# A minibinder against a Campylobacter TonB-dependent receptor

The target is a TonB-dependent receptor domain-containing protein from Campylobacter.

Target sequence: RKETRNGQTRDMFVNINRATHKGFEFSAGYFATKDLELGGNYSYIVVTNDKSDAKVYNLPKHKAFLYADYKITPKLSAYVSQEISSGKYVLSEKETRLAGFGVTNLKLTYKPIDSLSIEAGVSNLFDKNYEYDEGYPEEGRVFFSNIRYKF

Starting binder sequence: MARARQFKVGGVTIFILIFEQEDGELDLFIVASDKENNKELISIMRQLADTDDPEERRRLFREIMRLIRR

A model of the two together, with the target as the first chain:
Amino acid sequence: RKETRNGQTRDMFVNINRATHKGFEFSAGYFATKDLELGGNYSYIVVTNDKSDAKVYNLPKHKAFLYADYKITPKLSAYVSQEISSGKYVLSEKETRLAGFGVTNLKLTYKPIDSLSIEAGVSNLFDKNYEYDEGYPEEGRVFFSNIRYKF
Amino acid sequence: MARARQFKVGGVTIFILIFEQEDGELDLFIVASDKENNKELISIMRQLADTDDPEERRRLFREIMRLIRR
Repeated sequence: RKETRNGQTRDMFVNINRATHKGFEFSAGYFATKDLELGGNYSYIVVTNDKSDAKVYNLPKHKAFLYADYKITPKLSAYVSQEISSGKYVLSEKETRLAGFGVTNLKLTYKPIDSLSIEAGVSNLFDKNYEYDEGYPEEGRVFFSNIRYKF
Repeated sequence: MARARQFKVGGVTIFILIFEQEDGELDLFIVASDKENNKELISIMRQLADTDDPEERRRLFREIMRLIRR
């Protein structure tokens, strides 16, 4: 192990102040009936370091995603989901706080025959103004449809 | 082959994309928004309509499906 030429101009040492990210993520799905699936995931993030007063930046402490998928008939299903995020601190020129949010999505899927699939839905049903990153607003309410046919 | 059209009706932007995949599957997408902030989805749909590269079309199609089926 004599070829340790990392100190030349090819290698750079990067010193990163380490913050320990601890937390858990929980995911579950339940078939509440033969036609209804409920599920989602939840994450909780706790950041620790040598100083107990350090704040977590650019990470929401709580995130959740919940969904329901219901088979209305053998050919027609409905899907609803909710994305939830707590607010977070953002450090740019000064410390700021980005608001938490909740976003609802809906979708209907109709497959009358094996060769034809029709989906229609609404993204961001309640037209929430929200950002994952400061200064980059996410899309508002969007209506969409997809019709797929395979010959 | 892919074709795209965009319309505005009373402040609502409507974007339509028809796309025939290599295996014969035909996909029609219709997207409508009363806000100008849906640029990512429309941009990807426009790119799919403009490319002839089969691998790029597959990638863009997956991206569209990911954005509308989340």

Every structure and outcome here is a computed prediction, and none has been checked by experiment.

## The helices and loop near target Asp127 and Glu139

The first trial makes the mutation L67R in the starting design, our initial reference. Binder Leu67, in the second helix, has no stable contact with the target. The model predicts improved binding, and this becomes the reference. Arg67 forms a salt bridge with target Glu139, while binder Glu40 loses a backbone hydrogen bond to that residue. The new charge pair probably outweighs the loss.

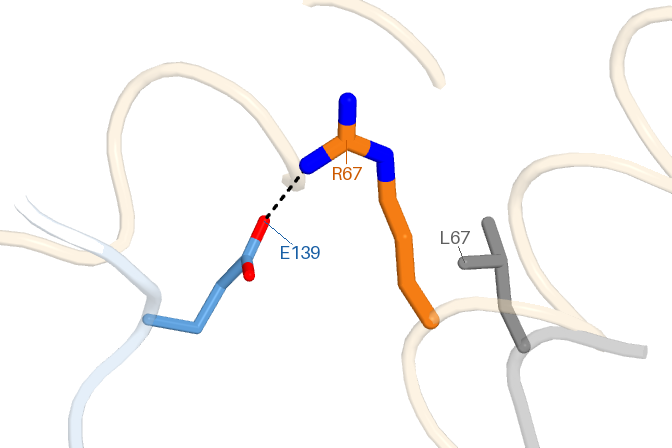
L67R beside target Glu139, with the old side chain in gray, the new one in orange and the target in blue. Dashes in these pictures mark polar contacts in a single prediction; a bond that most other predictions lack is treated as absent in the text.

Next is K35I. Binder Lys35, in a loop, lies against target Asp127 and forms a salt bridge with it, though it is also near the positive target Arg141. Predicted affinity drops sharply, so lysine stays. Ile35 finds no lasting partner, and new contacts from binder Ser33 and Arg69 do not compensate. The bridge to Asp127 seems worth much more than relief from the neighboring like charge.

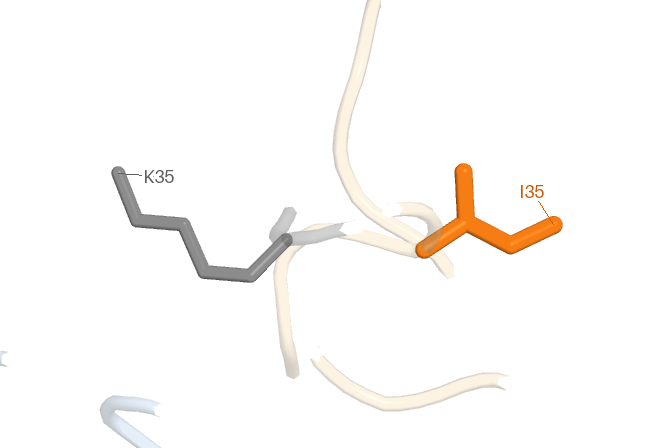
K35I, with the old binder laid onto the new pose and no target residue near enough to draw.

E40R reverses a charge in the binder's first helix, where Glu40 only grazes target Glu139. This sequence is predicted to bind more tightly and becomes the reference. Arg40 hydrogen-bonds to the backbone of target Pro137, although binder Glu25 loses its salt bridge to target Arg148. A positive side chain plausibly suits this target loop, which carries both Glu138 and Glu139.

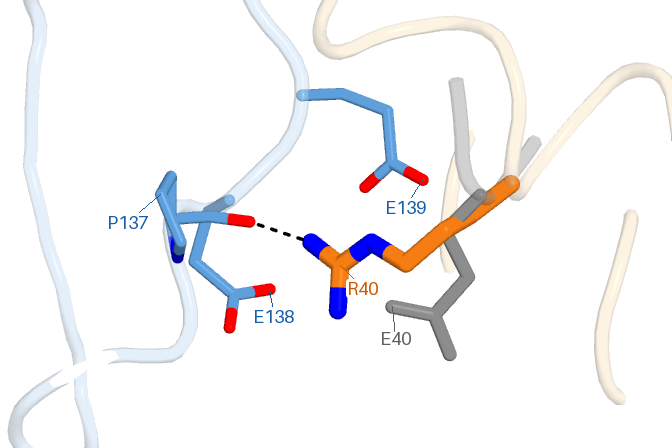
E40R with target Pro137, Glu138 and Glu139.

## The paired strands

L26Y falls in the binder's third strand, where Leu26 makes a backbone-to-backbone hydrogen bond with target Tyr149. Modelled binding is essentially unaltered, and the reference stands. Tyr26 keeps that bond and rests against target Phe151. Strand pairing uses main-chain atoms that either residue supplies, and the aromatic contact apparently adds little.

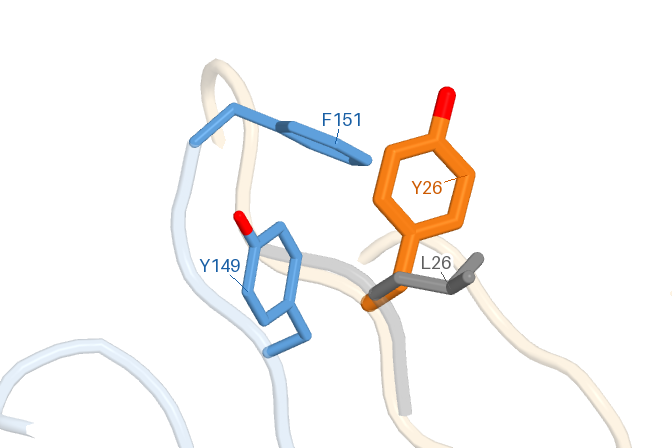
L26Y with target Tyr149 and Phe151.

Further along the strand, A32R replaces an alanine whose backbone pairs with target Phe143. Computed affinity holds about steady, and the mutation is not kept. Arg32 loses that pairing and merely brushes target Asp127. The binder also shifts: its Gly24 now pairs with target Tyr149, and its Leu26 with target Ile147. The strand appears to have slipped into another register, so a similar outcome can conceal a different interface.

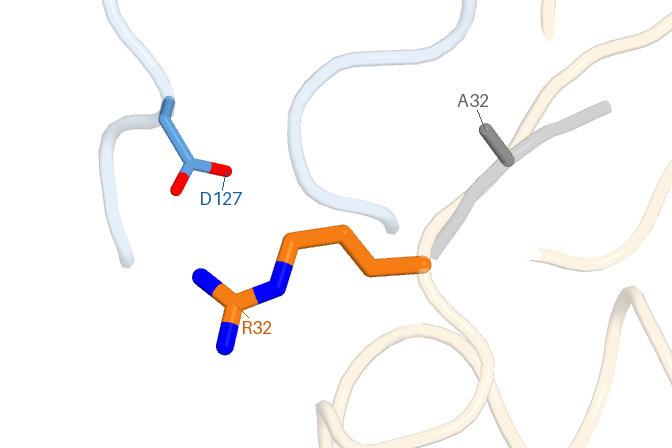
A32R near target Asp127, with the old binder laid onto the new pose.

F29E puts a carboxylate on the same strand, where binder Phe29 lies against target Asn146. The variant is expected to bind more loosely, so phenylalanine remains. Glu29 still touches Asn146 and gains a salt bridge with target Arg148, while binder Arg69 trades target Glu119 for Glu83. The new bridge may not repay the cost of drawing a charge partly out of water, or the rearranged binder tail may be responsible.

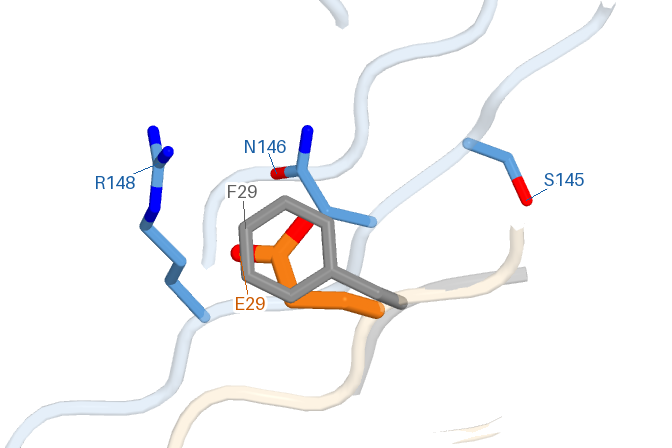
F29E with target Ser145, Asn146 and Arg148.

## Around target Gly140 and Val142

N37K changes a binder loop residue that hydrogen-bonds to the backbone of target Glu138 and Gly140 and leans on Glu139. The prediction is improved binding, and N37K joins L67R and E40R in the reference. Lys37 forms a salt bridge with target Asp127, hydrogen-bonds to Asn129 and lies against Gly140. Its length and charge probably let it reinforce the site that binder Lys35 already holds.

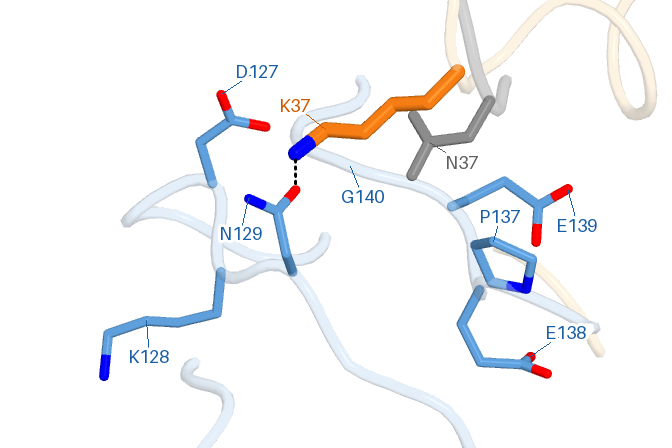
N37K among target Asp127, Lys128, Asn129 and the stretch from Pro137 to Gly140.

L41R alters the binder's first helix, where Leu41 sits against target Glu139 and Val142. Predicted affinity goes down, and leucine is retained. Arg41 still touches Val142, forms a salt bridge with Glu139 and hydrogen-bonds to target Ser123. However, binder Arg67 no longer nestles against Glu139, nor binder Lys35 against target Asp127. Another arginine may crowd a site that is already served, so the extra polar contacts bring no net benefit.

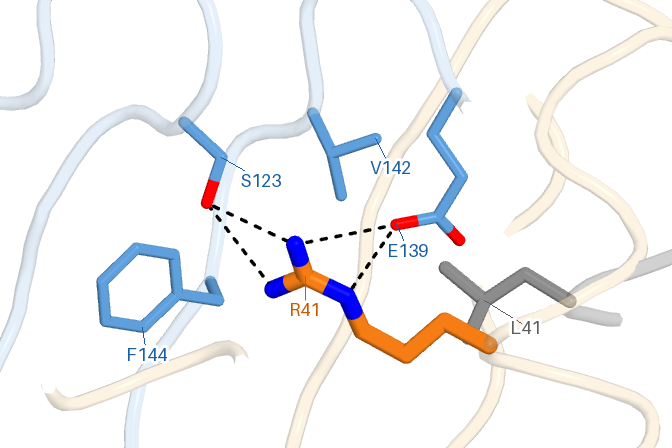
L41R with target Ser123, Glu139, Val142 and Phe144.

## Along target Asn146 to Phe151

D27N and L28F come together in the binder's third strand. Asp27 hydrogen-bonds to target Asn146 and forms a salt bridge with Arg148. Binder Leu28 pairs with and rests against target Ile147, and its backbone also bonds to Asn146. The double mutant is predicted to bind about as tightly as the reference and is set aside. Asn27 touches Arg148 without either polar link, while Phe28 keeps the Ile147 interactions but loses the bond to Asn146. The mutations could each be neutral, or they could cancel.

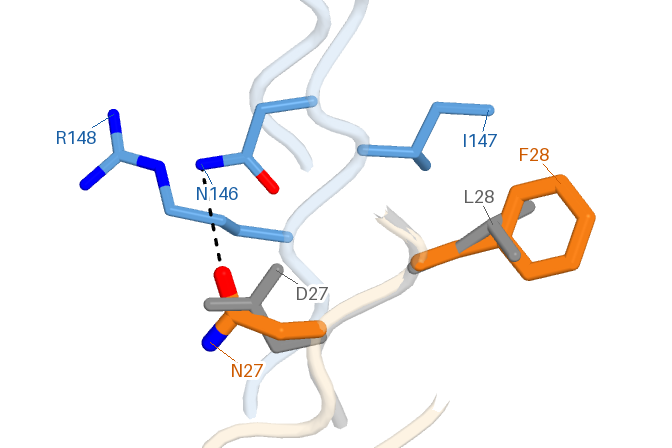
D27N and L28F with target Asn146, Ile147 and Arg148.

L26W returns to binder Leu26, which in the present reference both pairs with target Tyr149 and touches Phe151. The model reports little change in binding, so leucine stays. Trp26 makes the same contacts; elsewhere, binder Asp23 gains a salt bridge with target Lys150 and binder Asp27 loses its hydrogen bond to target Asn146. Together with the tyrosine result, this suggests that the position accepts a large ring without rewarding it.

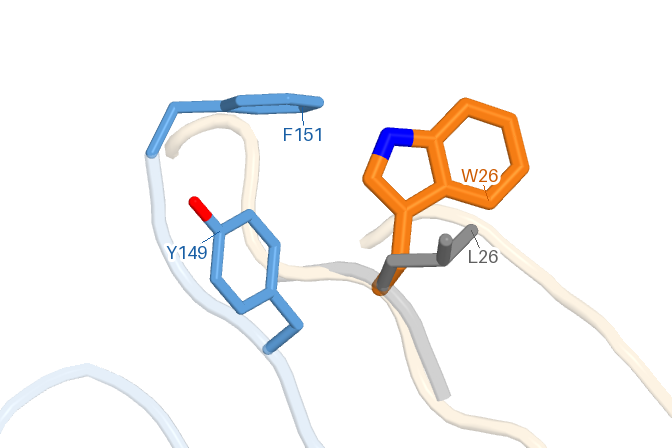
L26W with target Tyr149 and Phe151.

E25N shortens and neutralizes binder Glu25, a strand residue lying against target Arg148 and Lys150. Expected affinity stays roughly level, and the reference is unchanged. Asn25 touches only Lys150, and binder Asp27 again loses its bond to target Asn146. Glu25 has no salt bridge in this reference, which may be why its charge is dispensable.

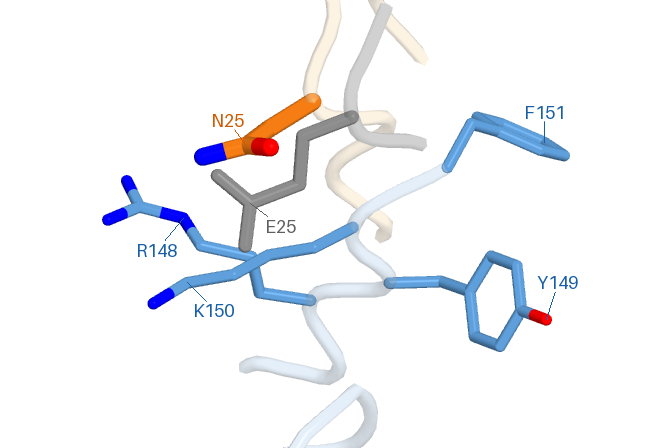
E25N with target Arg148, Tyr149, Lys150 and Phe151.

D27N now appears with R57Q. Binder Asp27 has its hydrogen bond to target Asn146 and its salt bridge to Arg148, whereas binder Arg57, in the second helix, has no persistent target contact. This sequence is predicted to bind more tightly, and both mutations enter the reference. Asn27 simply rests against Arg148, Gln57 also lacks a partner, and binder Asp23 gains a salt bridge with target Lys150. That bridge also appears with L26W, without benefit, so the contacts do not readily explain the gain. Neither mutation is tested alone, and neither can take the credit.

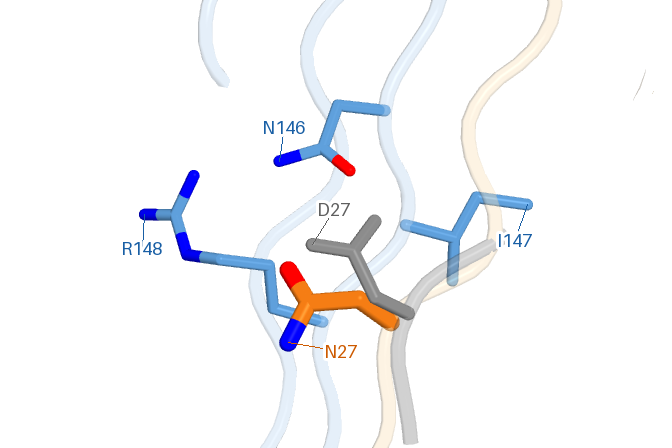
D27N with target Asn146, Ile147 and Arg148.

## The target strand around Phe144 and its adjoining loop

R69Q lies in the binder's tail, where Arg69 by now makes no consistent contact with the target. The model predicts impaired binding, and arginine is kept. Gln69 hydrogen-bonds to target Lys107 and touches Phe144, but binder Lys35 loses both its packing and its salt bridge with target Asp127. That loss is a plausible cause, echoing K35I, although how the tail brings it about is unclear.

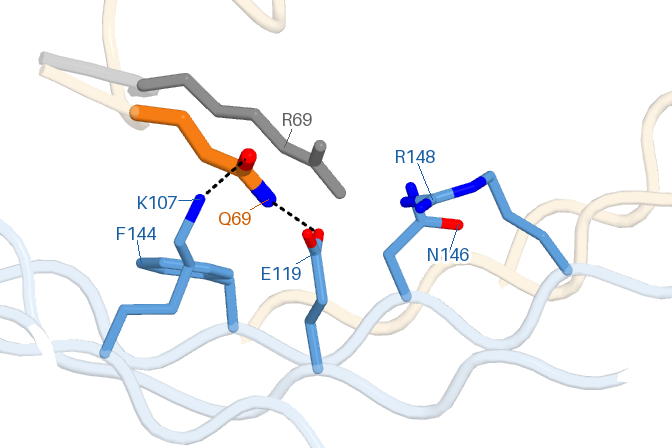
R69Q with target Lys107, Glu119, Phe144, Asn146 and Arg148.

I68L moves a side-chain branch in the binder's second helix, where Ile68 lies on target Val142 and Phe144. Computed affinity falls, so isoleucine remains. Leu68 touches the same residues, while binder Lys37 loses its hydrogen bond to the backbone of target Asp127. The β-branched shape may fit this hydrophobic patch better, but the local contacts do not show why.

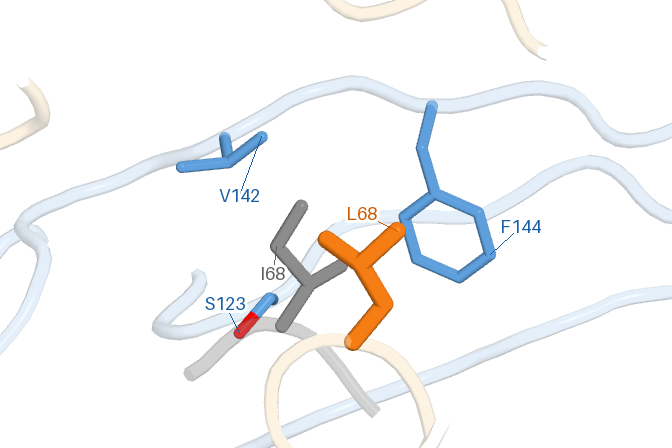
I68L with target Ser123, Val142 and Phe144.

F29L revisits binder Phe29, still resting against target Asn146. The variant is expected to bind with much the same tightness and is not carried forward. Leu29 keeps the contact, binder Asn27 gains a hydrogen bond to Asn146, and binder Ile68 loses touch with target Val142. Since leucine is tolerated where glutamate is unfavorable, nonpolar character probably matters more here than an aromatic ring.

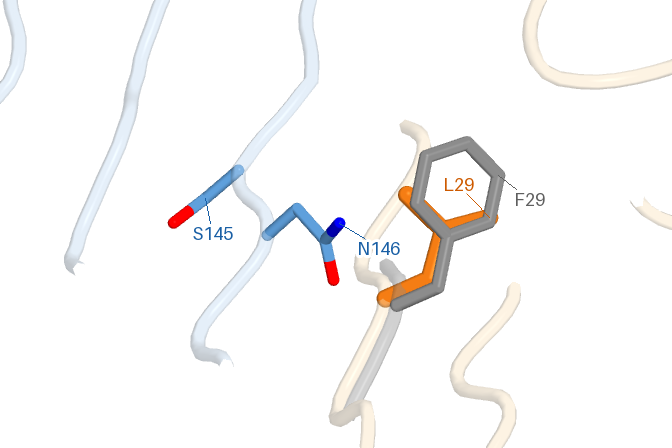
F29L with target Ser145 and Asn146.

K37Y replaces the binder loop lysine that engages both the charge and the backbone of target Asp127, hydrogen-bonds to Asn129 and lies against Gly140. Modelled binding is weaker, and the reference keeps lysine. Tyr37 rests on target Val142 instead, and binder Asn38 loses its hold on target Gly140. The ring apparently cannot replace the polar network built around the lysine.

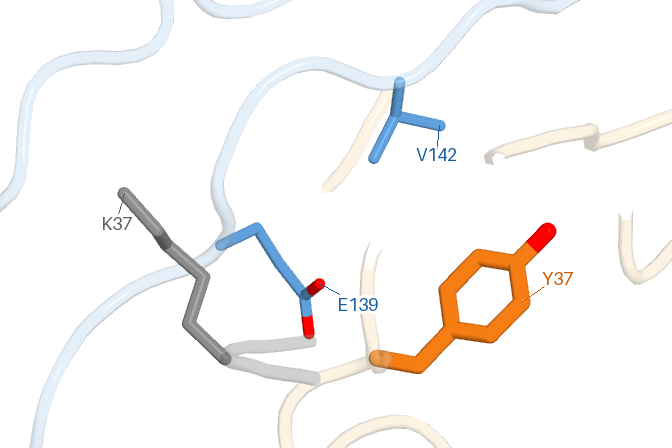
K37Y with target Glu139 and Val142, the old binder laid onto the new pose.

## The interface as a whole

The best design carries D27N, N37K, E40R, R57Q and L67R. It is predicted to bind far better than the starting design, and its interface is modelled with confidence.

Final binder sequence: MARARQFKVGGVTIFILIFEQEDGELNLFIVASDKEKNKRLISIMRQLADTDDPEEQRRLFREIMRRIRR

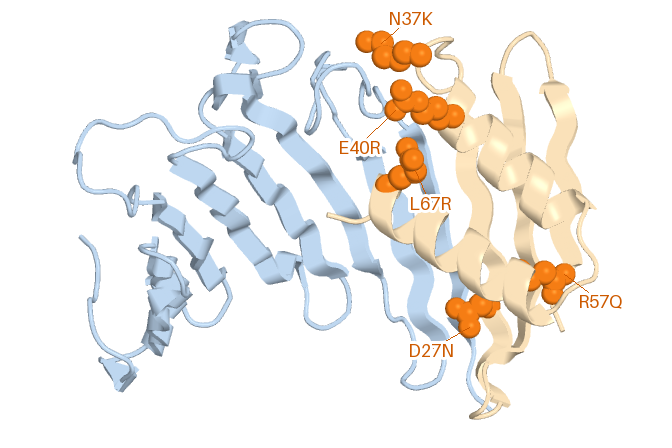
The final complex, with the target in pale blue, the binder in pale orange and the side chains that differ from the start as orange spheres.

The predictions favor a binder that pairs strand to strand with this target. The backbones of binder Leu26, Leu28, Ile30 and Ala32 bond to target Tyr149, Ile147, Ser145 and Phe143, respectively. Larger side chains along this strand bring no evident gain, and arginine at position 32 shifts the register. The favored nonpolar residues are phenylalanine or leucine at binder position 29, leucine at 41 against target Val142, and isoleucine at 68 against target Val142 and Phe144.

Beside the strand, the predictions favor positive side chains facing the target's acidic loops: binder Lys35 and Lys37 at target Asp127, and binder Arg67 at target Glu139, with binder Asn38 bonding to the nearby target backbone. Arginine is also preferred to glutamate at binder position 40, although its contact with target Pro137 does not persist in the final model. At the other end, binder Asp23 and Glu25 form salt bridges with target Lys150 and Arg148, but there is less evidence that these charges are needed.

The changes to avoid are replacing either loop lysine with a hydrophobic or aromatic residue, and placing glutamate at binder position 29, arginine at 41, leucine at 68 or glutamine at 69. Most of these disturb a contact with target Asp127, so any new contact is best judged by whether that site stays intact.